# Side-chain requirements of a minibinder against dodecin

Target, dodecin: MTAVKIIKVLGTSTESWEDAAHEAVSEASKTVDNISGVEIRDHTAKVEDGSITEYKATVEVAFPVRDGS

Starting minibinder, 88 residues: SLHTPEEKMRAMLSALGLPPASLRQLAKHALEYIRAGRGSTVRFEKDGKVKTVVIYPDGTMIIRDENGNELLRVRASPEEIEEIIAML

Folding the sequences together gives this model.
Amino acid sequence: MTAVKIIKVLGTSTESWEDAAHEAVSEASKTVDNISGVEIRDHTAKVEDGSITEYKATVEVAFPVRDGS
Amino acid sequence: SLHTPEEKMRAMLSALGLPPASLRQLAKHALEYIRAGRGSTVRFEKDGKVKTVVIYPDGTMIIRDENGNELLRVRASPEEIEEIIAML
Repeated sequence: MTAVKIIKVLGTSTESWEDAAHEAVSEASKTVDNISGVEIRDHTAKVEDGSITEYKATVEVAFPVRDGS
Repeated sequence: SLHTPEEKMRAMLSALGLPPASLRQLAKHALEYIRAGRGSTVRFEKDGKVKTVVIYPDGTMIIRDENGNELLRVRASPEEIEEIIAML
């Protein structure tokens, strides 16, 4: 039985929520190995001057961990 | 009452106060989730105030202002959402 750790990562994009989520996962992969699951928990858009200027996606990233040595 | 994809599209543009390109992104997102049988909530933040779009798996979409007041309720099939995307 393997314990799973979950972290929340916020990604942003000028293009889409899909790109924002991709950025979040890409950032998470810099600090964790063996990502086993991704769940997008939040979709937000910032609106300025009548248009969307930023898409934000908050993802929960799951990865297996072992007991520390 | 809203019957056609165009009527639904215009109502959503008005309720959200968004340009067509921005609604297109919301529509693409909604189509993805509805096809997957999943719900979603999307928040639009403007000047510190938030409008929410609650998307149900059956294609019902409810737009609320920052106080929770319902601004619009619309139901669209995946085919209708595809037509809306094509208009935008």

## The site

The site on dodecin centres on a strand that includes Asp42 through Val47, flanked by Gly50, Ser51, Ile52 and Tyr55 and by the helical residues Trp17 and Glu18. The binder pairs its strand 1 with the target strand through backbone hydrogen bonds, while its helix 2 and the adjoining loops cover the surrounding side chains.

All structures and binding changes described here are computational predictions, not experimental observations. Each candidate is made by editing the baseline, the best design up to that point, and is compared with it.

## The paired strand and its neighbours

The first candidate carries Arg43→Pro in binder strand 1. The arginine forms a salt bridge with target Asp42, and its backbone pairs with target His43 and Ala45. Binding is predicted to weaken greatly, and the model cannot place the candidate reliably. Proline has neither the charge nor a backbone NH, so it probably disrupts both interactions.

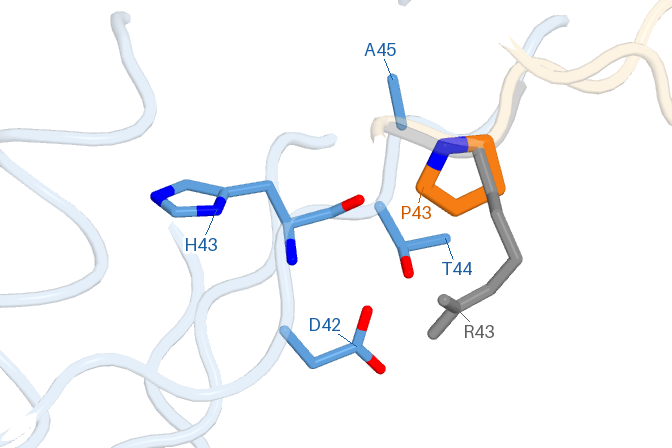
Arg43→Pro laid onto the baseline pose beside target Asp42, His43, Thr44 and Ala45, with the old side chain gray, the new one orange and target residues blue. Each close-up shows one of several predicted models, with close polar atoms joined by dashes; a bond that most other predictions lack is treated as absent in the text.

Tyr33→His and Arg43→Tyr come together. Binder Tyr33, in helix 2, rests against target His43 and hydrogen-bonds to it, while binder Arg43 reaches target Asp42. This candidate is far less likely to bind, by the model, and its position on the target is uncertain. The smaller ring, the missing arginine or both could be responsible.

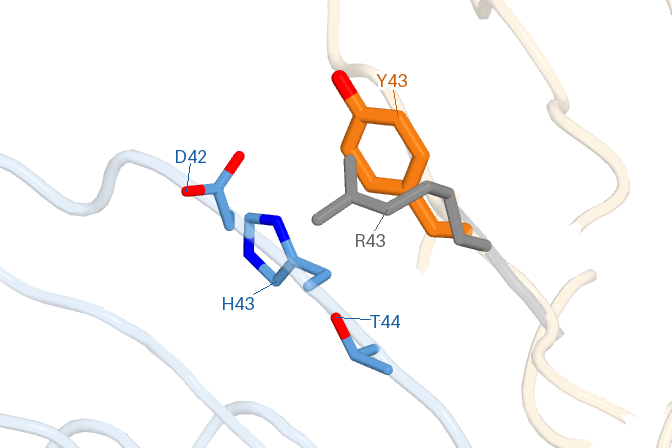
Arg43→Tyr near target Asp42, His43 and Thr44.

Val42→Pro alters the binder loop just before strand 1, where valine touches target Trp17 and His43. The candidate is predicted to bind better and becomes the baseline. Proline touches only Trp17, so added contact does not explain the gain. Its ring may instead hold the backbone in a shape suited to strand pairing.

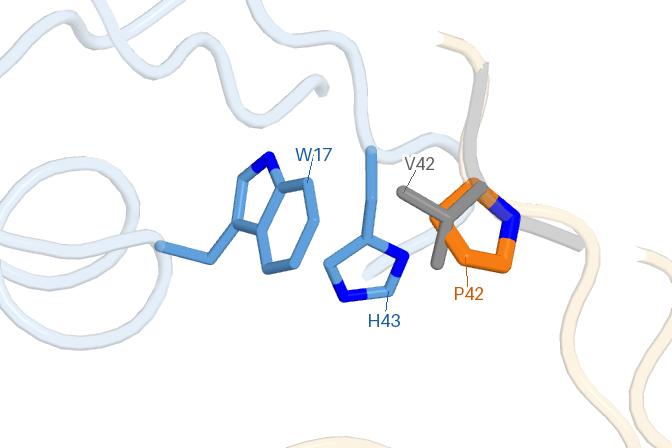
Val42→Pro beside target Trp17 and His43.

Arg43→Met replaces a binder side chain that now hydrogen-bonds to target Thr44 as well as bridging to Asp42. The edit is predicted to weaken binding sharply. Methionine preserves the backbone pairing with target His43 and Ala45 but makes neither side-chain interaction. Length and flexibility are apparently not enough, and the arginine's charged, hydrogen-bonding tip seems to matter.

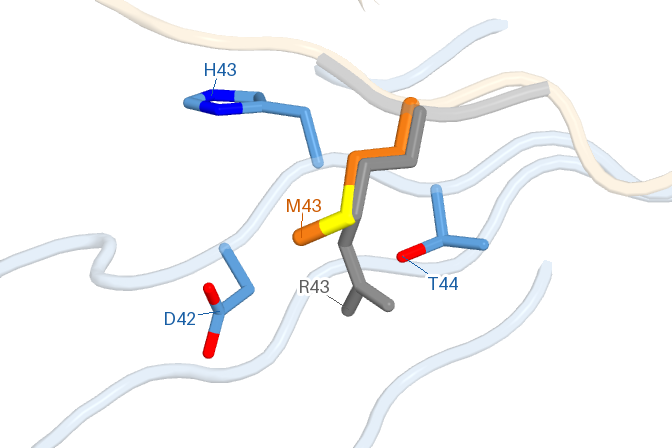
Arg43→Met near target Asp42, His43 and Thr44.

## Helix 2, strand 1 and the loop before the strand

The next candidate combines Gln25→Tyr in helix 2 with Lys46→Arg in strand 1. The binder's glutamine touches target Tyr55, and its lysine touches target Val47. By the model, the candidate is more likely to bind, and both edits enter the baseline. Binder Arg46 keeps the Val47 contact, while Tyr25 lies against target Ser16, Trp17 and Tyr55 and hydrogen-bonds to Glu18 and the Trp17 backbone. A ring with a polar tip plausibly suits this mixed surface, although neither edit is tested alone.

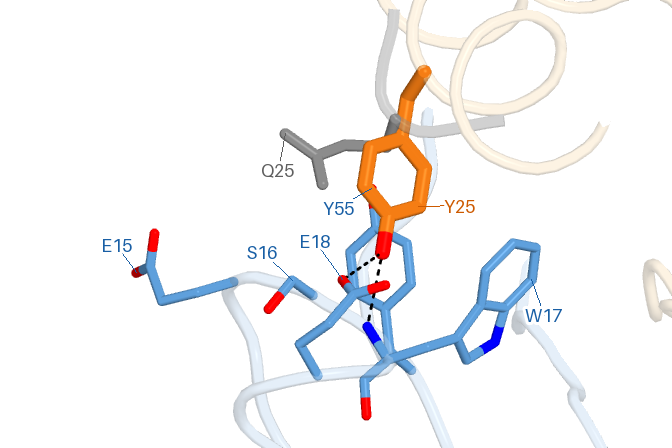
Gln25→Tyr among target Ser16, Trp17, Glu18 and Tyr55.

Tyr33→Ala removes the binder ring and hydroxyl that meet target His43. The candidate is predicted to bind much worse. Alanine makes no lasting contact with the target, which suggests that this helix position needs a bulkier side chain.

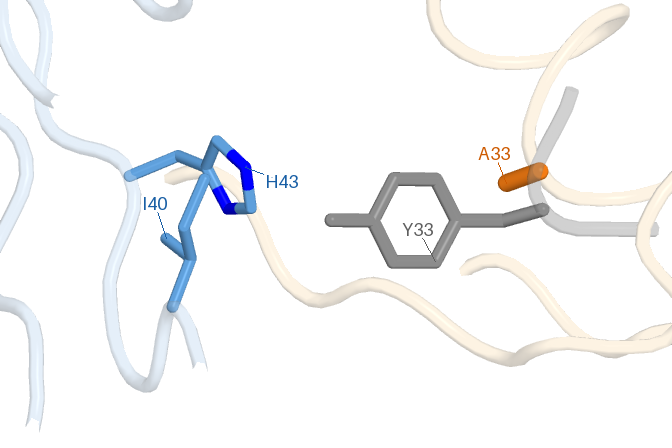
Tyr33→Ala near target Ile40 and His43.

Tyr33→Thr is paired with Arg43→Leu, replacing the binder's tyrosine at target His43 and its arginine at target Asp42 and Thr44. A large weakening of binding is predicted, with no dependable placement of the binder. Threonine is short and leucine is nonpolar, so each resembles an earlier unfavorable edit, but their contributions cannot be separated.

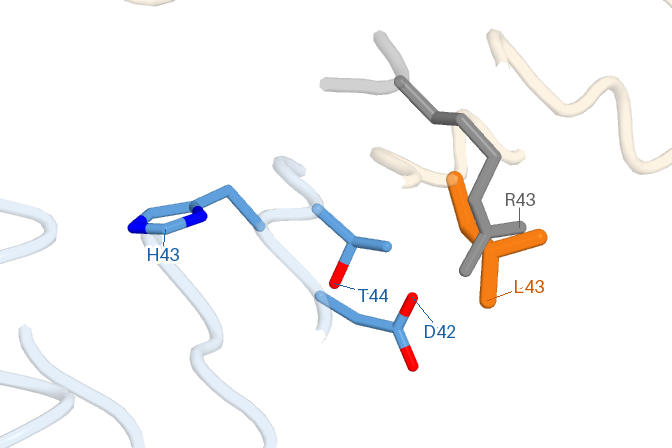
Arg43→Leu near target Asp42, His43 and Thr44.

Glu45→Val changes a residue of binder strand 1 whose backbone pairs with target Ala45 and Val47. This candidate is much less likely to bind, by the model, which finds no convincing arrangement for the complex. The contacts do not explain the result, since valine generally suits strands and can form the same backbone bonds. The glutamate's negative charge may contribute in some less direct way.

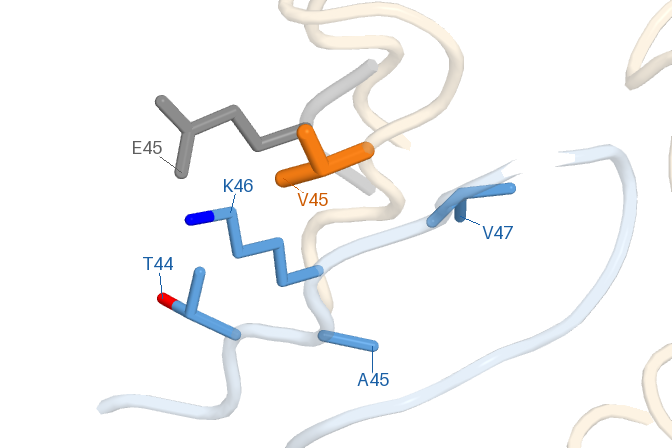
Glu45→Val laid onto the baseline pose beside target Thr44, Ala45, Lys46 and Val47.

Arg43→Tyr now appears alone, again replacing the binder side chain that meets target Asp42 and Thr44. It is predicted to weaken binding severely, and the binder's placement is unreliable. The edit is therefore damaging even with binder Tyr33 intact. Tyrosine can donate a hydrogen bond, but its rigid, neutral ring is probably a poor substitute for arginine's flexible, charged side chain.

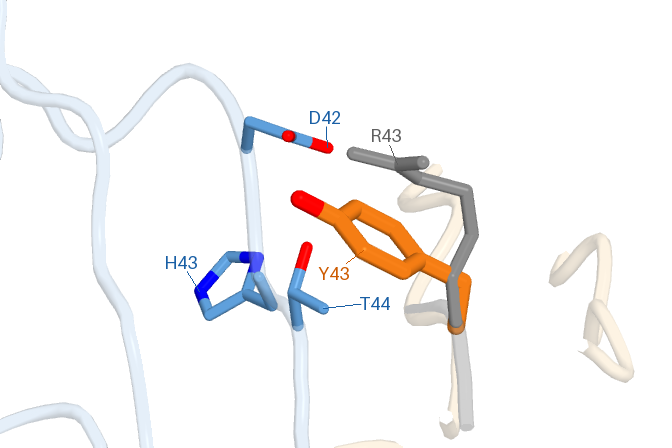
Arg43→Tyr laid onto the baseline pose near target Asp42, His43 and Thr44.

Pro42→Val and Val54→Glu restore the binder's original loop residue and add a charge to strand 2. The proline touches target Trp17, whereas Val54 has no persistent target contact. The candidate is predicted to bind worse. Val42 reaches target Trp17 and His43, and Glu54 makes no steady contact. Binder Arg43 settles against target Thr44, but binder Phe44 loses target Trp17 and Ile52, hinting at a shift of the strand that either edit might cause.

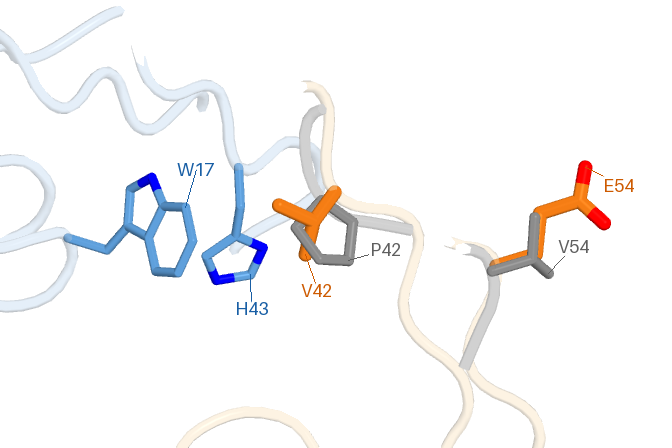
Pro42→Val and Val54→Glu, with target Trp17 and His43.

Pro42→Val by itself exchanges only the binder proline beside target Trp17. Binding is again predicted to weaken, so Glu54 is not needed to produce a loss. Valine regains target His43, but binder Tyr33 loses its hydrogen bond to that histidine and binder Phe44 loses target Trp17. This supports the idea that proline helps by positioning its neighbours.

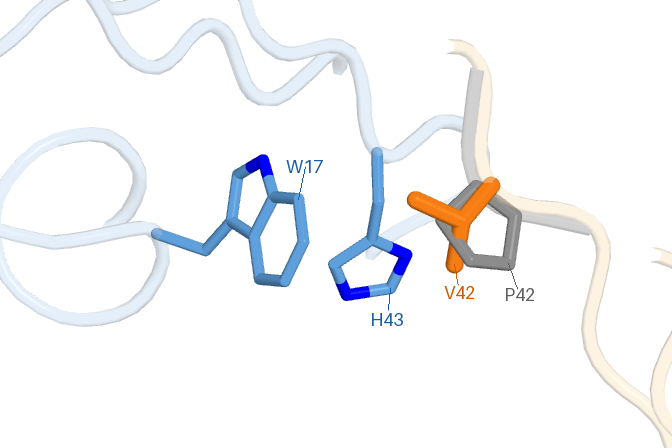
Pro42→Val beside target Trp17 and His43.

Tyr33→Ile with Glu45→Arg changes the binder residue against target His43 and the one paired with target Ala45 and Val47. The model rates this candidate far less likely to bind and gives it no trustworthy position. Isoleucine lacks the ring, and arginine reverses a charge near the target's Lys46 and Lys56. Either could plausibly be harmful.

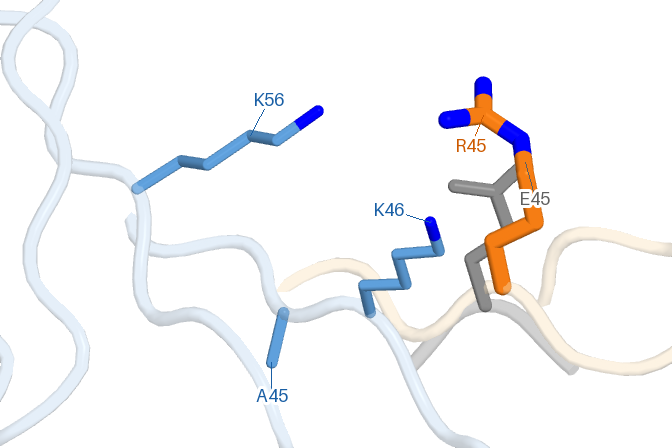
Glu45→Arg near target Ala45, Lys46 and Lys56.

## The loop before helix 2, and the helix face

Pro19→Arg falls in the binder loop preceding helix 2, where proline touches target Gly50 and Ser51. The edit is predicted to strengthen binding and joins the baseline. Arg19 lies against target Gly50, forms a backbone-to-backbone hydrogen bond with it and hydrogen-bonds to the Asp49 backbone. Binder Ser22 also gains a hydrogen bond to the backbone of target Ile52. Replacing proline frees a backbone NH, which may matter as much as the new side chain.

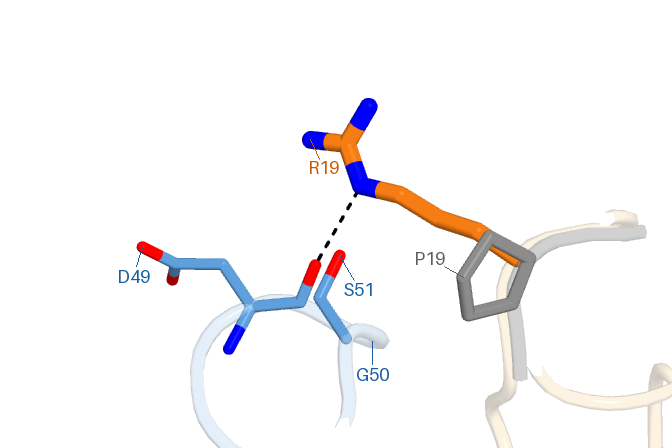
Pro19→Arg beside target Asp49, Gly50 and Ser51.

Ser22→Gly removes the binder side chain that touches target Ile52 and hydrogen-bonds to its backbone. The candidate is predicted to bind about as well as the baseline, which is retained. Glycine only grazes Ile52, and binder Phe44 also loses contact with it. These interactions seem to contribute little.

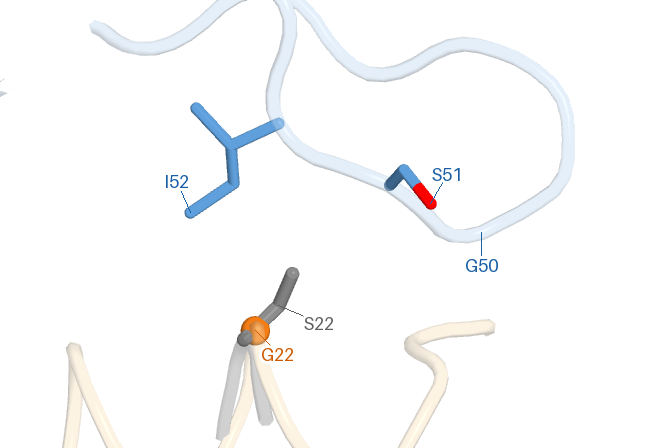
Ser22→Gly near target Gly50, Ser51 and Ile52.

Tyr25→Trp enlarges the binder ring that lies against target Ser16, Trp17 and Tyr55 and hydrogen-bonds to Glu18 and the Trp17 backbone. The candidate is predicted to bind far worse. Tryptophan keeps only the Ser16 contact. Being aromatic is evidently not sufficient here, and the fit probably depends on tyrosine's size and hydroxyl.

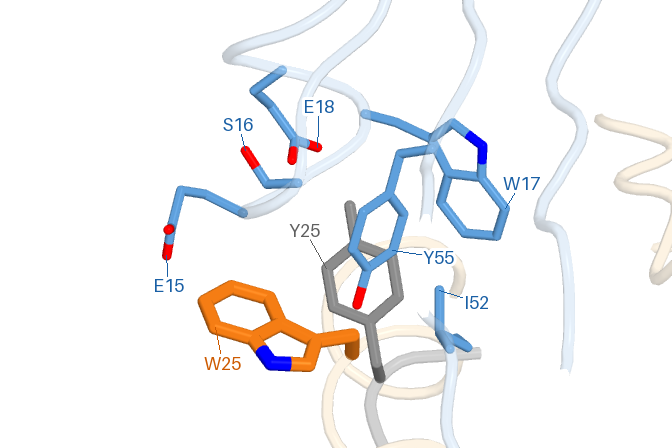
Tyr25→Trp among target Ser16, Trp17, Glu18 and Tyr55.

Arg19→Ser shortens the binder residue that meets target Asp49 and Gly50. Predicted binding is essentially unchanged, and arginine stays in the baseline. Serine loses Asp49 but keeps the backbone pairing with Gly50 and makes a further hydrogen bond to that residue's backbone. The earlier gain therefore seems to arise from bonding to the target loop, with no particular need for positive charge.

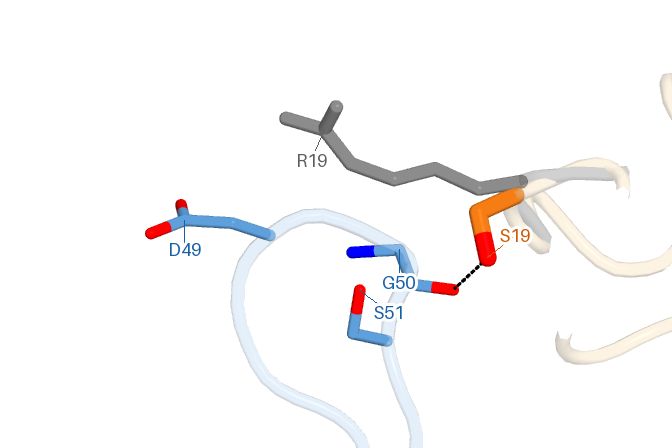
Arg19→Ser beside target Asp49, Gly50 and Ser51.

Tyr33→Phe deletes the hydroxyl from the binder ring that touches and hydrogen-bonds to target His43. By the model, the candidate is about as likely to bind, and the baseline keeps tyrosine. Phenylalanine makes only slight contact with His43, so the hydrogen bond appears dispensable. The contrast with alanine points to the ring's bulk, although direct contact alone does not explain its value.

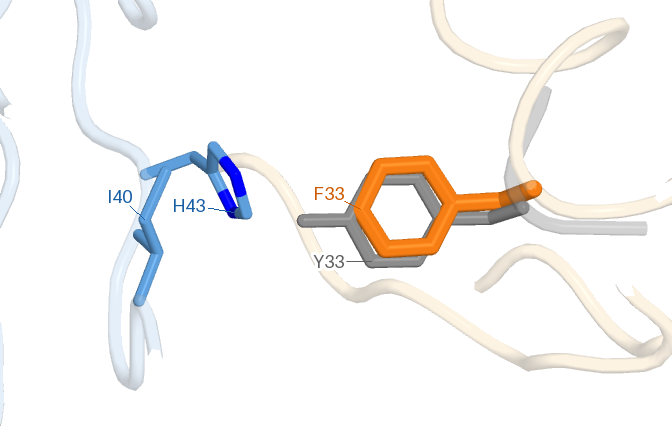
Tyr33→Phe near target Ile40 and His43.

Leu18→Ala trims the binder loop residue that rests on target Val47. The edit is predicted to weaken binding greatly. Alanine no longer reaches Val47 and only brushes target Gly50. The likely cost is the loss of hydrophobic cover over the valine.

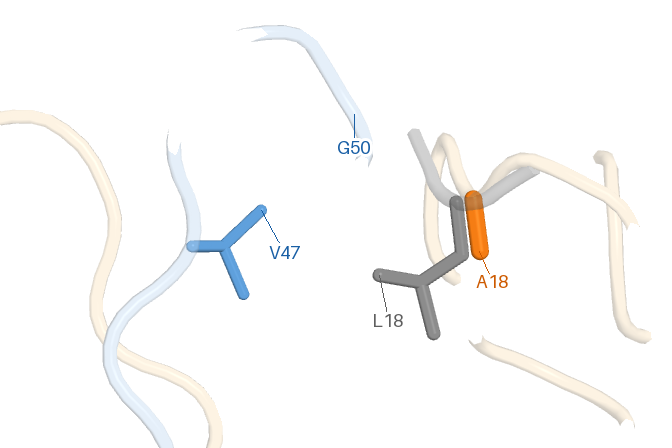
Leu18→Ala near target Val47 and Gly50.

## The interface as a whole

The best design carries Pro19→Arg, Gln25→Tyr, Val42→Pro and Lys46→Arg. It is predicted to bind far better than the starting design, and the model is confident of its interface.

Final sequence: SLHTPEEKMRAMLSALGLRPASLRYLAKHALEYIRAGRGSTPRFERDGKVKTVVIYPDGTMIIRDENGNELLRVRASPEEIEEIIAML

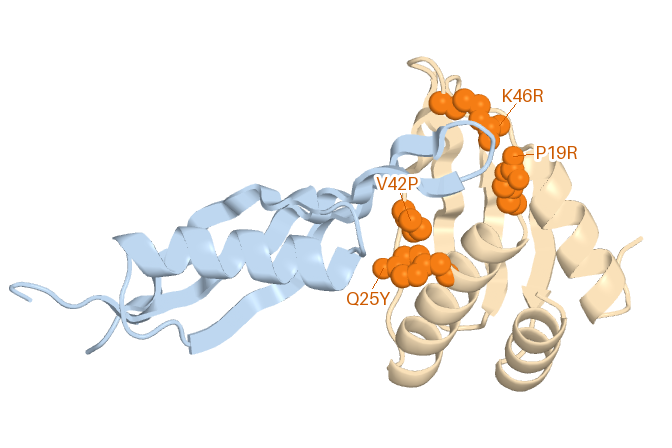
The final complex, with the target pale blue, the binder pale orange and side chains that differ from the start shown as orange spheres.

The predictions favor a binder that pairs with the backbone of target His43, Ala45 and Val47 and keeps Arg43 and Glu45 on its own strand. Every replacement tried for that arginine is strongly unfavorable. Its salt bridge to target Asp42 is absent from the final model, while its hydrogen bond to Thr44 remains, so the salt bridge alone may not explain the preference. Why glutamate is favored remains unresolved.

Around the strand, the model favors binder Pro42 beside target Trp17, a hydrophobic side chain such as Leu18 over target Val47, and tyrosine at position 25 to reach target Trp17, Glu18 and Tyr55. Binder position 33 accepts tyrosine or phenylalanine near target His43. Position 19 does well with arginine or serine, both able to bond to the backbone of target Gly50, and position 22 tolerates serine or glycine. Binder His29, Arg38 and Phe44 also meet the target but are never varied, and the separate effect of Arg46 is unknown.

The changes to avoid in the binder, by these predictions, are alanine at 18 or 33, tryptophan at 25, valine at 45, a return to proline at 19 or valine at 42, and the loss of arginine at 43.